# Editing a nanobody against an Hpt domain-containing protein

The target is an Hpt domain-containing protein from Desulfobacterales.

Target sequence: MPMNLSNMAEKLGLDVKECEEILNLFIDTTVSDLDTLGRGIQDEDASLVVQSSHSIKGASANLGFQEISSAARGIEMKARQGILAGAREAADVIRHQLESLKEVRNP

Starting nanobody, numbered sequentially along the chain: DVQLVESGGGLVQPGGSLRLSCAASESISNFLFMAWYRQGPGEQRELVAVIFMDGTSAYADSVKGRFTISRDNAKNMVYLLMSNLRPEDTAVYYCNRSTGYPWGQGTQVTVSS

This is the structural model for those sequences.
Amino acid sequence: MPMNLSNMAEKLGLDVKECEEILNLFIDTTVSDLDTLGRGIQDEDASLVVQSSHSIKGASANLGFQEISSAARGIEMKARQGILAGAREAADVIRHQLESLKEVRNP
Amino acid sequence: DVQLVESGGGLVQPGGSLRLSCAASESISNFLFMAWYRQGPGEQRELVAVIFMDGTSAYADSVKGRFTISRDNAKNMVYLLMSNLRPEDTAVYYCNRSTGYPWGQGTQVTVSS
């Protein structure tokens, strides 16, 4: 769903500049977490995948990004069972959603 | 209104560490987030770290991997653990819940050899 900064700020109870700053912080952190998650997949390190996906899930849920949060939760749940199959595809979904959020910054 | 008192700043050498504290005058447990901002000489305040109600945190690229934000709701405290400090981290550091709330005096961090 395309969203502008004003709509996001209203939902969170923030002014628009504040919302932009938090969105930038979220994007930066999530890109870093996705890189860590990718390394975890490559190294077959389920613990690293759990940690990185848990962080994405929490931050995205707090900001109301339900599609990102749901994808991250799915990765986390499987990784806690030692299952990394499908994690790269789900991480790609999260990356795609992040590109949409970057467009929110650039009206 | 919440009143916020920052402390823990000082002069450190590059590579050093500091732990900043933010004491709030009332409960912070119901705030969506608490945050640390910093303002270098002649610069606008920038957001460097945020911690949400559930303890989830997010960081600006410039500090990620070096700074850790944490909170203690029972003590109404927010902390910023800064490690591997660089001269670029020199600034007055402020905590706040929202830019619309009154700012404290901040705490000066100076990173110099």

All structures and changes in binding described here come from computation, not experiment.

## Round 1: Y59F

Does the binder's Tyr59, in CDR2, need its hydroxyl? Y59F is predicted to be neutral. Either residue hydrogen-bonds to target Thr29 through its backbone, which the edit leaves intact. The starting design remains the parent sequence, the best so far and the basis for the next edit.

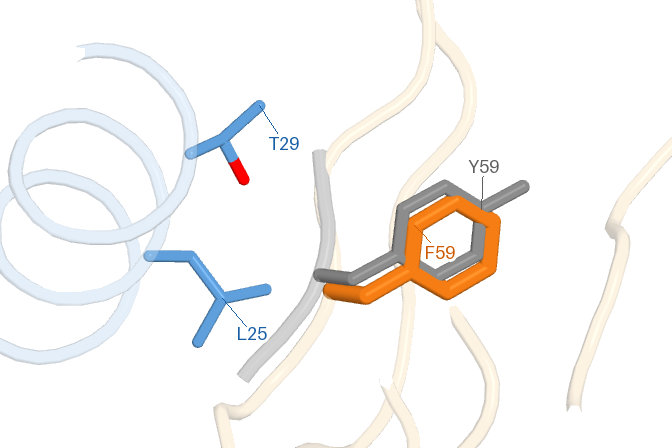
Y59F near target Leu25 and Thr29, with the old side chain gray, the new one orange and target residues blue. Throughout, dashed lines are the polar contacts of just the one model drawn; the discussion ignores those that don't recur across predictions.

## Round 2: F33L

What happens when leucine replaces Phe33 in CDR1? The predicted effect is neutral, and the edit is not kept. Phe33 rests against target Leu14 and Ile22, while leucine only grazes them, so close packing here seems dispensable.

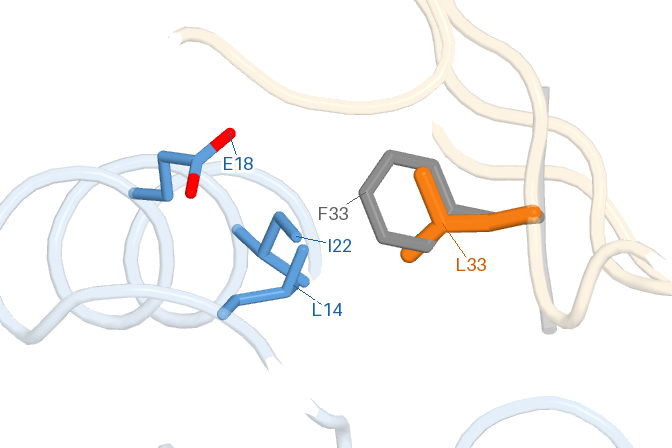
F33L beside target Leu14, Glu18 and Ile22.

## Round 3: T56S

How much does the methyl group of Thr56 in CDR2 matter? T56S is predicted to leave binding about the same, so threonine stays. Serine retains the contact with target Gly58 but not Ala59, and binder Thr99 stops packing against target Glu18, apparently at little cost.

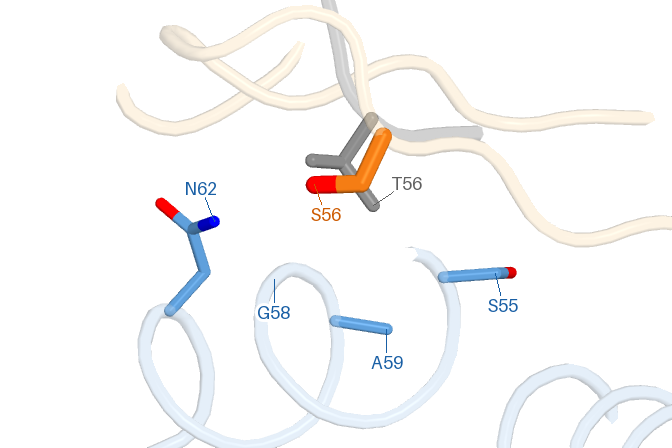
T56S with target Ser55, Gly58, Ala59 and Asn62.

## Round 4: F52L

Can leucine stand in for Phe52 in CDR2? F52L is predicted to be strongly deleterious and is discarded. The phenyl ring lies against target Asn62 and Leu63, whereas the variant cannot be placed reliably on the target. The broad, flat ring may supply packing that a branched side chain cannot.

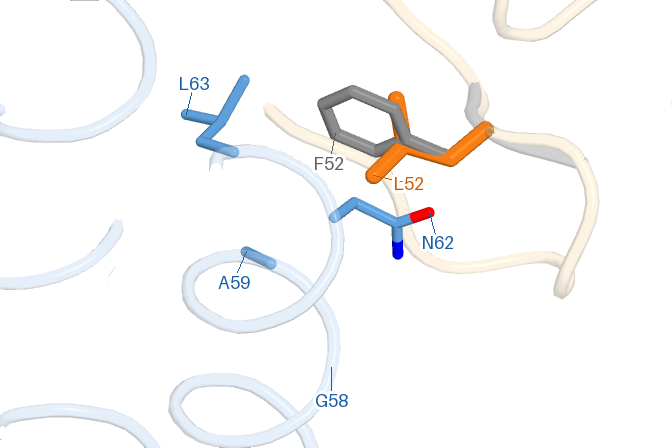
F52L laid onto the parent sequence's pose, with target Gly58, Ala59, Asn62 and Leu63.

## Round 5: A58I

What does enlarging Ala58 in CDR2 to isoleucine do? A58I is predicted to boost binding greatly, and it enters the parent sequence. Alanine touches target Leu25 and Thr29; isoleucine keeps both and reaches Phe26, probably filling spare hydrophobic space along that helix. In the nearby binder framework, Ala60 now meets target Leu25, and Asp61 gains a backbone hydrogen bond to target Asp28.

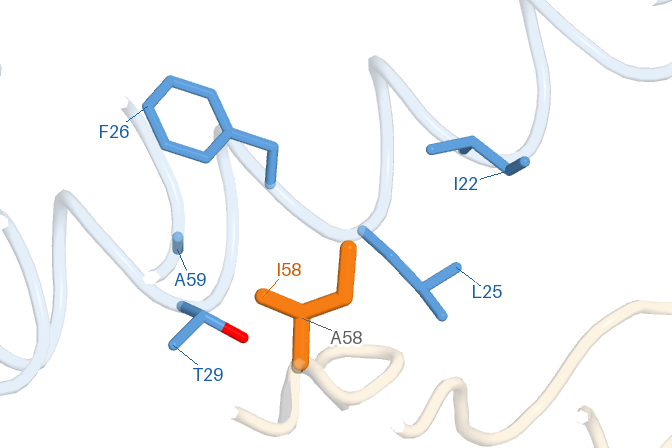
A58I among target Ile22, Leu25, Phe26, Thr29 and Ala59.

## Round 6: I58W

How does tryptophan fare at the same position? I58W is predicted to diminish binding sharply, so Ile58 stays. Isoleucine's fit against target Leu25, Phe26 and Thr29 gives way to a model with no dependable binding arrangement. The rigid indole is plausibly too large for the space.

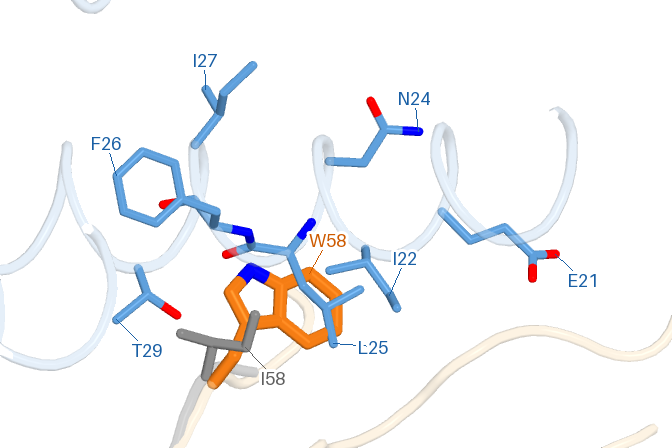
I58W laid onto the parent sequence's pose, with target residues including Ile22, Leu25, Phe26 and Thr29.

## Round 7: Y59F

With Ile58 next door, does the hydroxyl of binder Tyr59 matter? Its removal is again predicted to be neutral, and tyrosine is retained. The backbone hydrogen bond to target Thr29 persists, and a contact gained between binder Leu32 and target Leu12 brings no evident advantage.

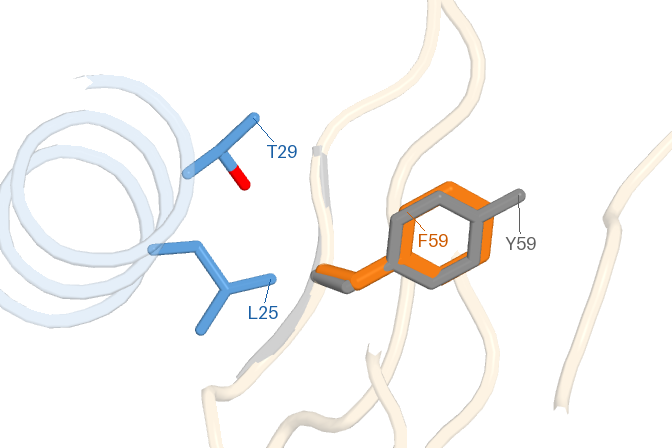
Y59F alongside target Leu25 and Thr29.

## Round 8: D54L

What if the charged Asp54 in CDR2 becomes leucine? The prediction is strongly deleterious, and the edit is dropped. Aspartate hydrogen-bonds to target Asn62, which leucine hardly reaches. Binder Ala60 also loses target Leu25, and binder Asp61 loses both its hydrogen bond and its packing with target Asp28. A bulky nonpolar group at this polar spot may disturb how the binder sits.

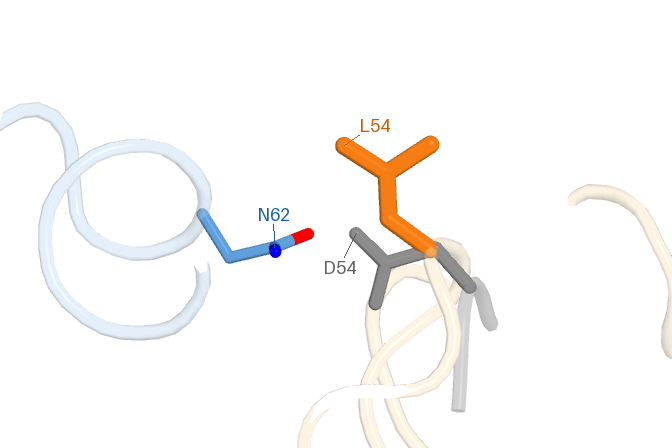
D54L next to target Asn62.

## Round 9: T56A

What comes of trimming Thr56 in CDR2 to alanine? T56A is predicted to be beneficial and is carried forward. Alanine keeps the contact with target Gly58 and gives up Ala59, as serine did, so contacts alone do not explain the gain. Perhaps a small side chain without a hydroxyl lies more easily against the helix at glycine, though serine was tried only before Ile58 was present.

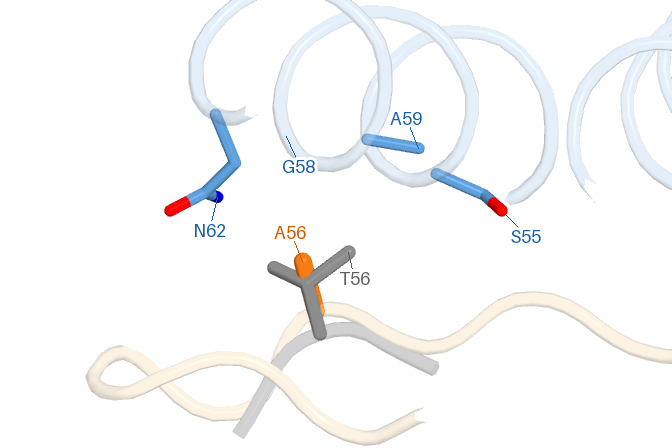
T56A with target Ser55, Gly58, Ala59 and Asn62.

## Round 10: F52H

Can histidine's ring serve in place of binder Phe52? F52H is predicted to diminish binding greatly, leaving the parent sequence unchanged. Histidine touches target Asn62 but loses Leu63. Binder Ile58 trades target Phe26 for Ala59, while binder Asp54 and Ala56 lose their respective links to target Asn62 and Gly58. A smaller, more polar ring seems unable to hold CDR2 in place.

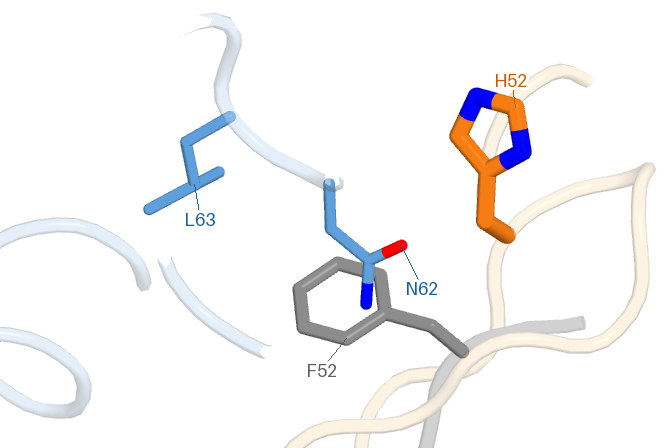
F52H beside target Asn62 and Leu63.

## Round 11: T99S

How does serine compare with Thr99 in CDR3? The edit is predicted to be neutral and is not adopted. The backbone hydrogen bond to target Glu18 remains, while packing against that glutamate is exchanged for a side-chain hydrogen bond, apparently an even trade.

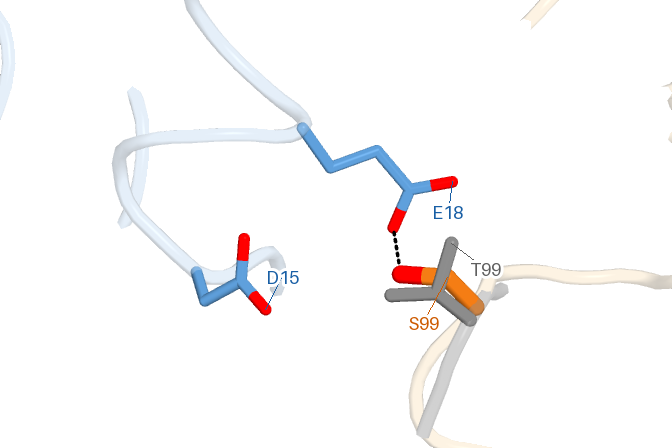
T99S near target Asp15 and Glu18.

## Round 12: L32K

What does a positive charge do in place of Leu32 in CDR1? Predicted binding is essentially unchanged, and leucine stays. Lysine swaps hydrophobic contact with target Leu12 for a hydrogen bond to the backbone of target Lys11, while binder Thr99 loses its packing against target Glu18. Position 32 appears to tolerate either chemistry.

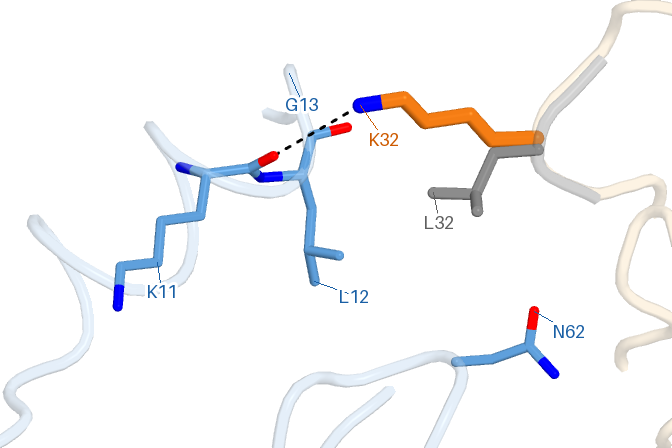
L32K with target Lys11, Leu12, Gly13 and Asn62.

## Round 13: I58F

Does phenylalanine suit binder position 58? I58F is predicted to be highly deleterious and is set aside. The ring touches target Leu25, Phe26 and Thr29, as isoleucine does, and adds Ala59. However, binder Ala60 parts from target Leu25, and binder Asp61 from target Asp28. An aromatic ring may prop the neighboring framework away, which would also fit the tryptophan result.

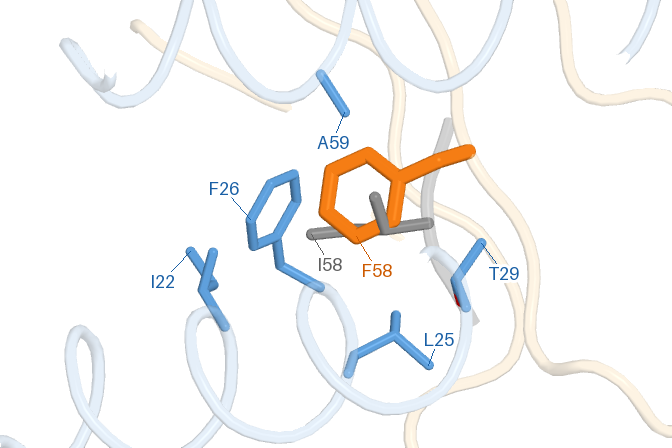
I58F among target Ile22, Leu25, Phe26, Thr29 and Ala59.

## Round 14: D54G

What if binder Asp54 loses its side chain altogether? D54G is predicted to be neutral, so the parent sequence keeps aspartate. Glycine makes no lasting contact, giving up the hydrogen bond to target Asn62, while binder Phe52 picks up target Ala59. This suggests that leucine's penalty comes more from its own bulk or hydrophobicity than from the missing bond.

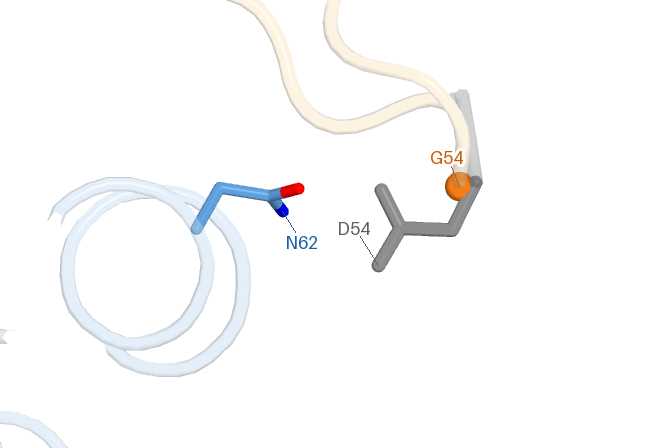
D54G next to target Asn62.

## Round 15: T99R

How does arginine fare in place of Thr99 in CDR3? T99R is predicted to boost binding and joins the parent sequence. Arginine preserves the backbone hydrogen bond and packing with target Glu18 and adds a salt bridge to target Glu21. Its length and positive charge likely suit this acidic stretch of helix.

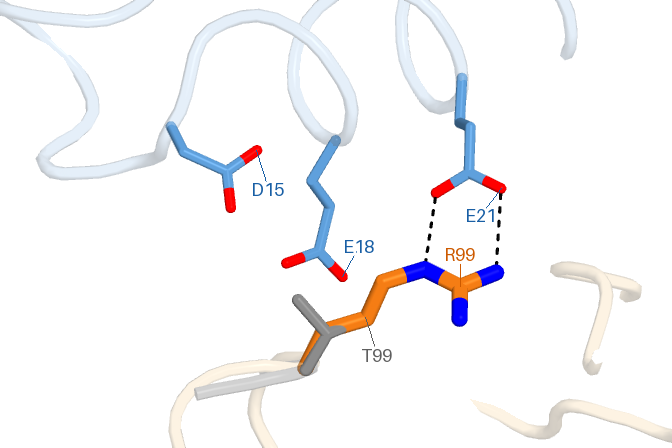
T99R with target Asp15, Glu18 and Glu21.

## Round 16: F52L

With Ala56, Ile58 and Arg99 in the binder, can leucine replace Phe52? Once more the edit is predicted to be strongly deleterious, and it is rejected. Phenylalanine still sits against target Asn62 and Leu63, while the leucine variant yields no trustworthy placement. The gains elsewhere do not appear to compensate for the ring.

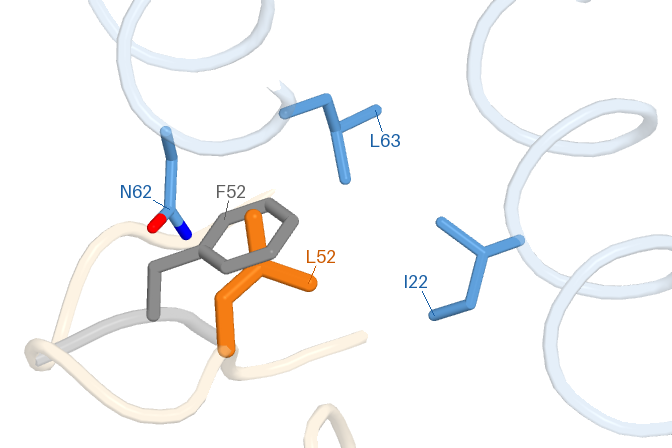
F52L with target Ile22, Asn62 and Leu63.

## Round 17: R99F

What follows from exchanging binder Arg99 for an aromatic residue? R99F is predicted to diminish binding, so arginine remains. Phenylalanine keeps the backbone hydrogen bond to target Glu18 and lies against Lys17, Glu18 and Glu21. The salt bridge disappears, though, as does a hydrogen bond from binder Tyr37 to target Glu18. Extra packing seems a poor substitute for these polar interactions.

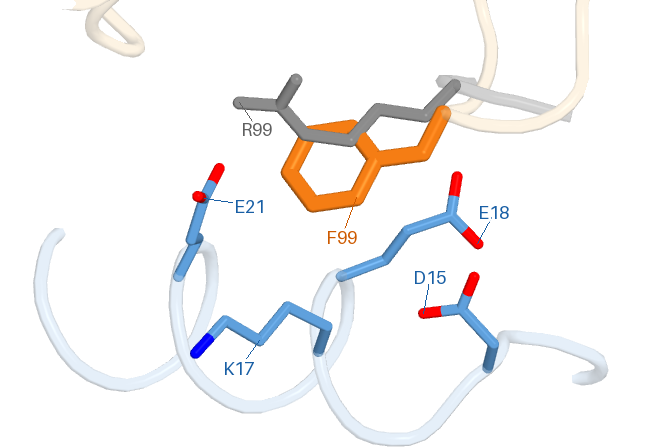
R99F near target Asp15, Lys17, Glu18 and Glu21.

## Round 18: F52S

How does the binder respond to a small, polar serine at position 52? F52S is predicted to diminish binding severely and is not kept. Serine contacts target Asn62 but not Leu63, and the binder shifts. Its Phe33 leaves target Ile22 and meets Leu12, Asn62 and Leu63, possibly moving toward the vacated space. Hydrogen bonds from binder Tyr37 to target Glu18 and from binder Asp54 to target Asn62 are lost.

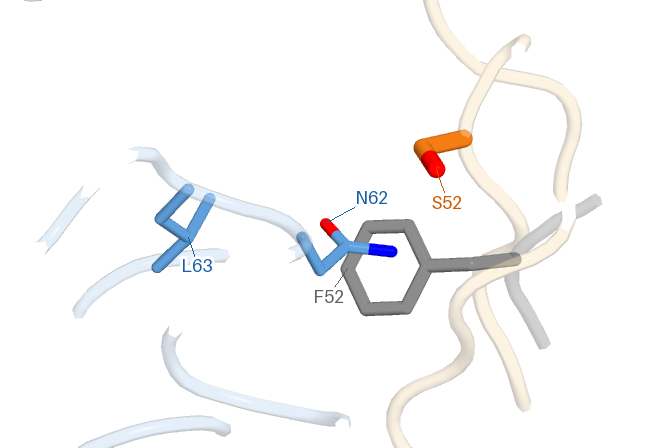
F52S beside target Asn62 and Leu63.

## The resulting design: T56A/A58I/T99R

The best design carries T56A/A58I/T99R. Together these edits are predicted to boost binding greatly over the start, and the interface is modelled with confidence.

Final sequence: DVQLVESGGGLVQPGGSLRLSCAASESISNFLFMAWYRQGPGEQRELVAVIFMDGASIYADSVKGRFTISRDNAKNMVYLLMSNLRPEDTAVYYCNRSRGYPWGQGTQVTVSS

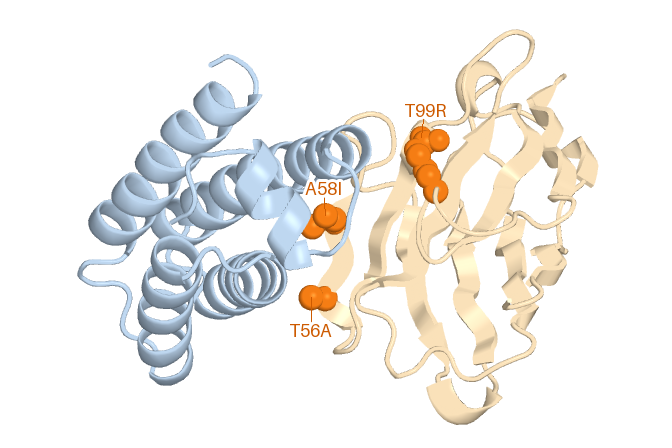
The final complex, with the target pale blue, the binder pale orange and the T56A/A58I/T99R side chains as orange spheres.

## What this target wants from a binder

The predictions favor an interface built around two hydrophobic CDR2 residues: phenylalanine at binder position 52, against target Asn62 and Leu63, and isoleucine at 58, against target Leu25, Phe26 and Thr29. They also favor a small alanine at 56, facing target Gly58, and a long, positive arginine at 99, pairing with target Glu21. The binder's framework extends this surface, with Leu47 against target Glu21, Ile22 and Leu25 and Lys64 paired with target Asp33, although no edit tests either residue.

Binder positions 32, 33 and 59 tolerate the replacements tried, and 54 accepts aspartate or glycine. The predictions argue against leucine, histidine or serine at 52, large aromatic rings at 58, leucine at 54, and trading the arginine at 99 for phenylalanine. They favor side chains that match the local shape and charge while leaving neighboring contacts in place, even over ones that touch more of the target.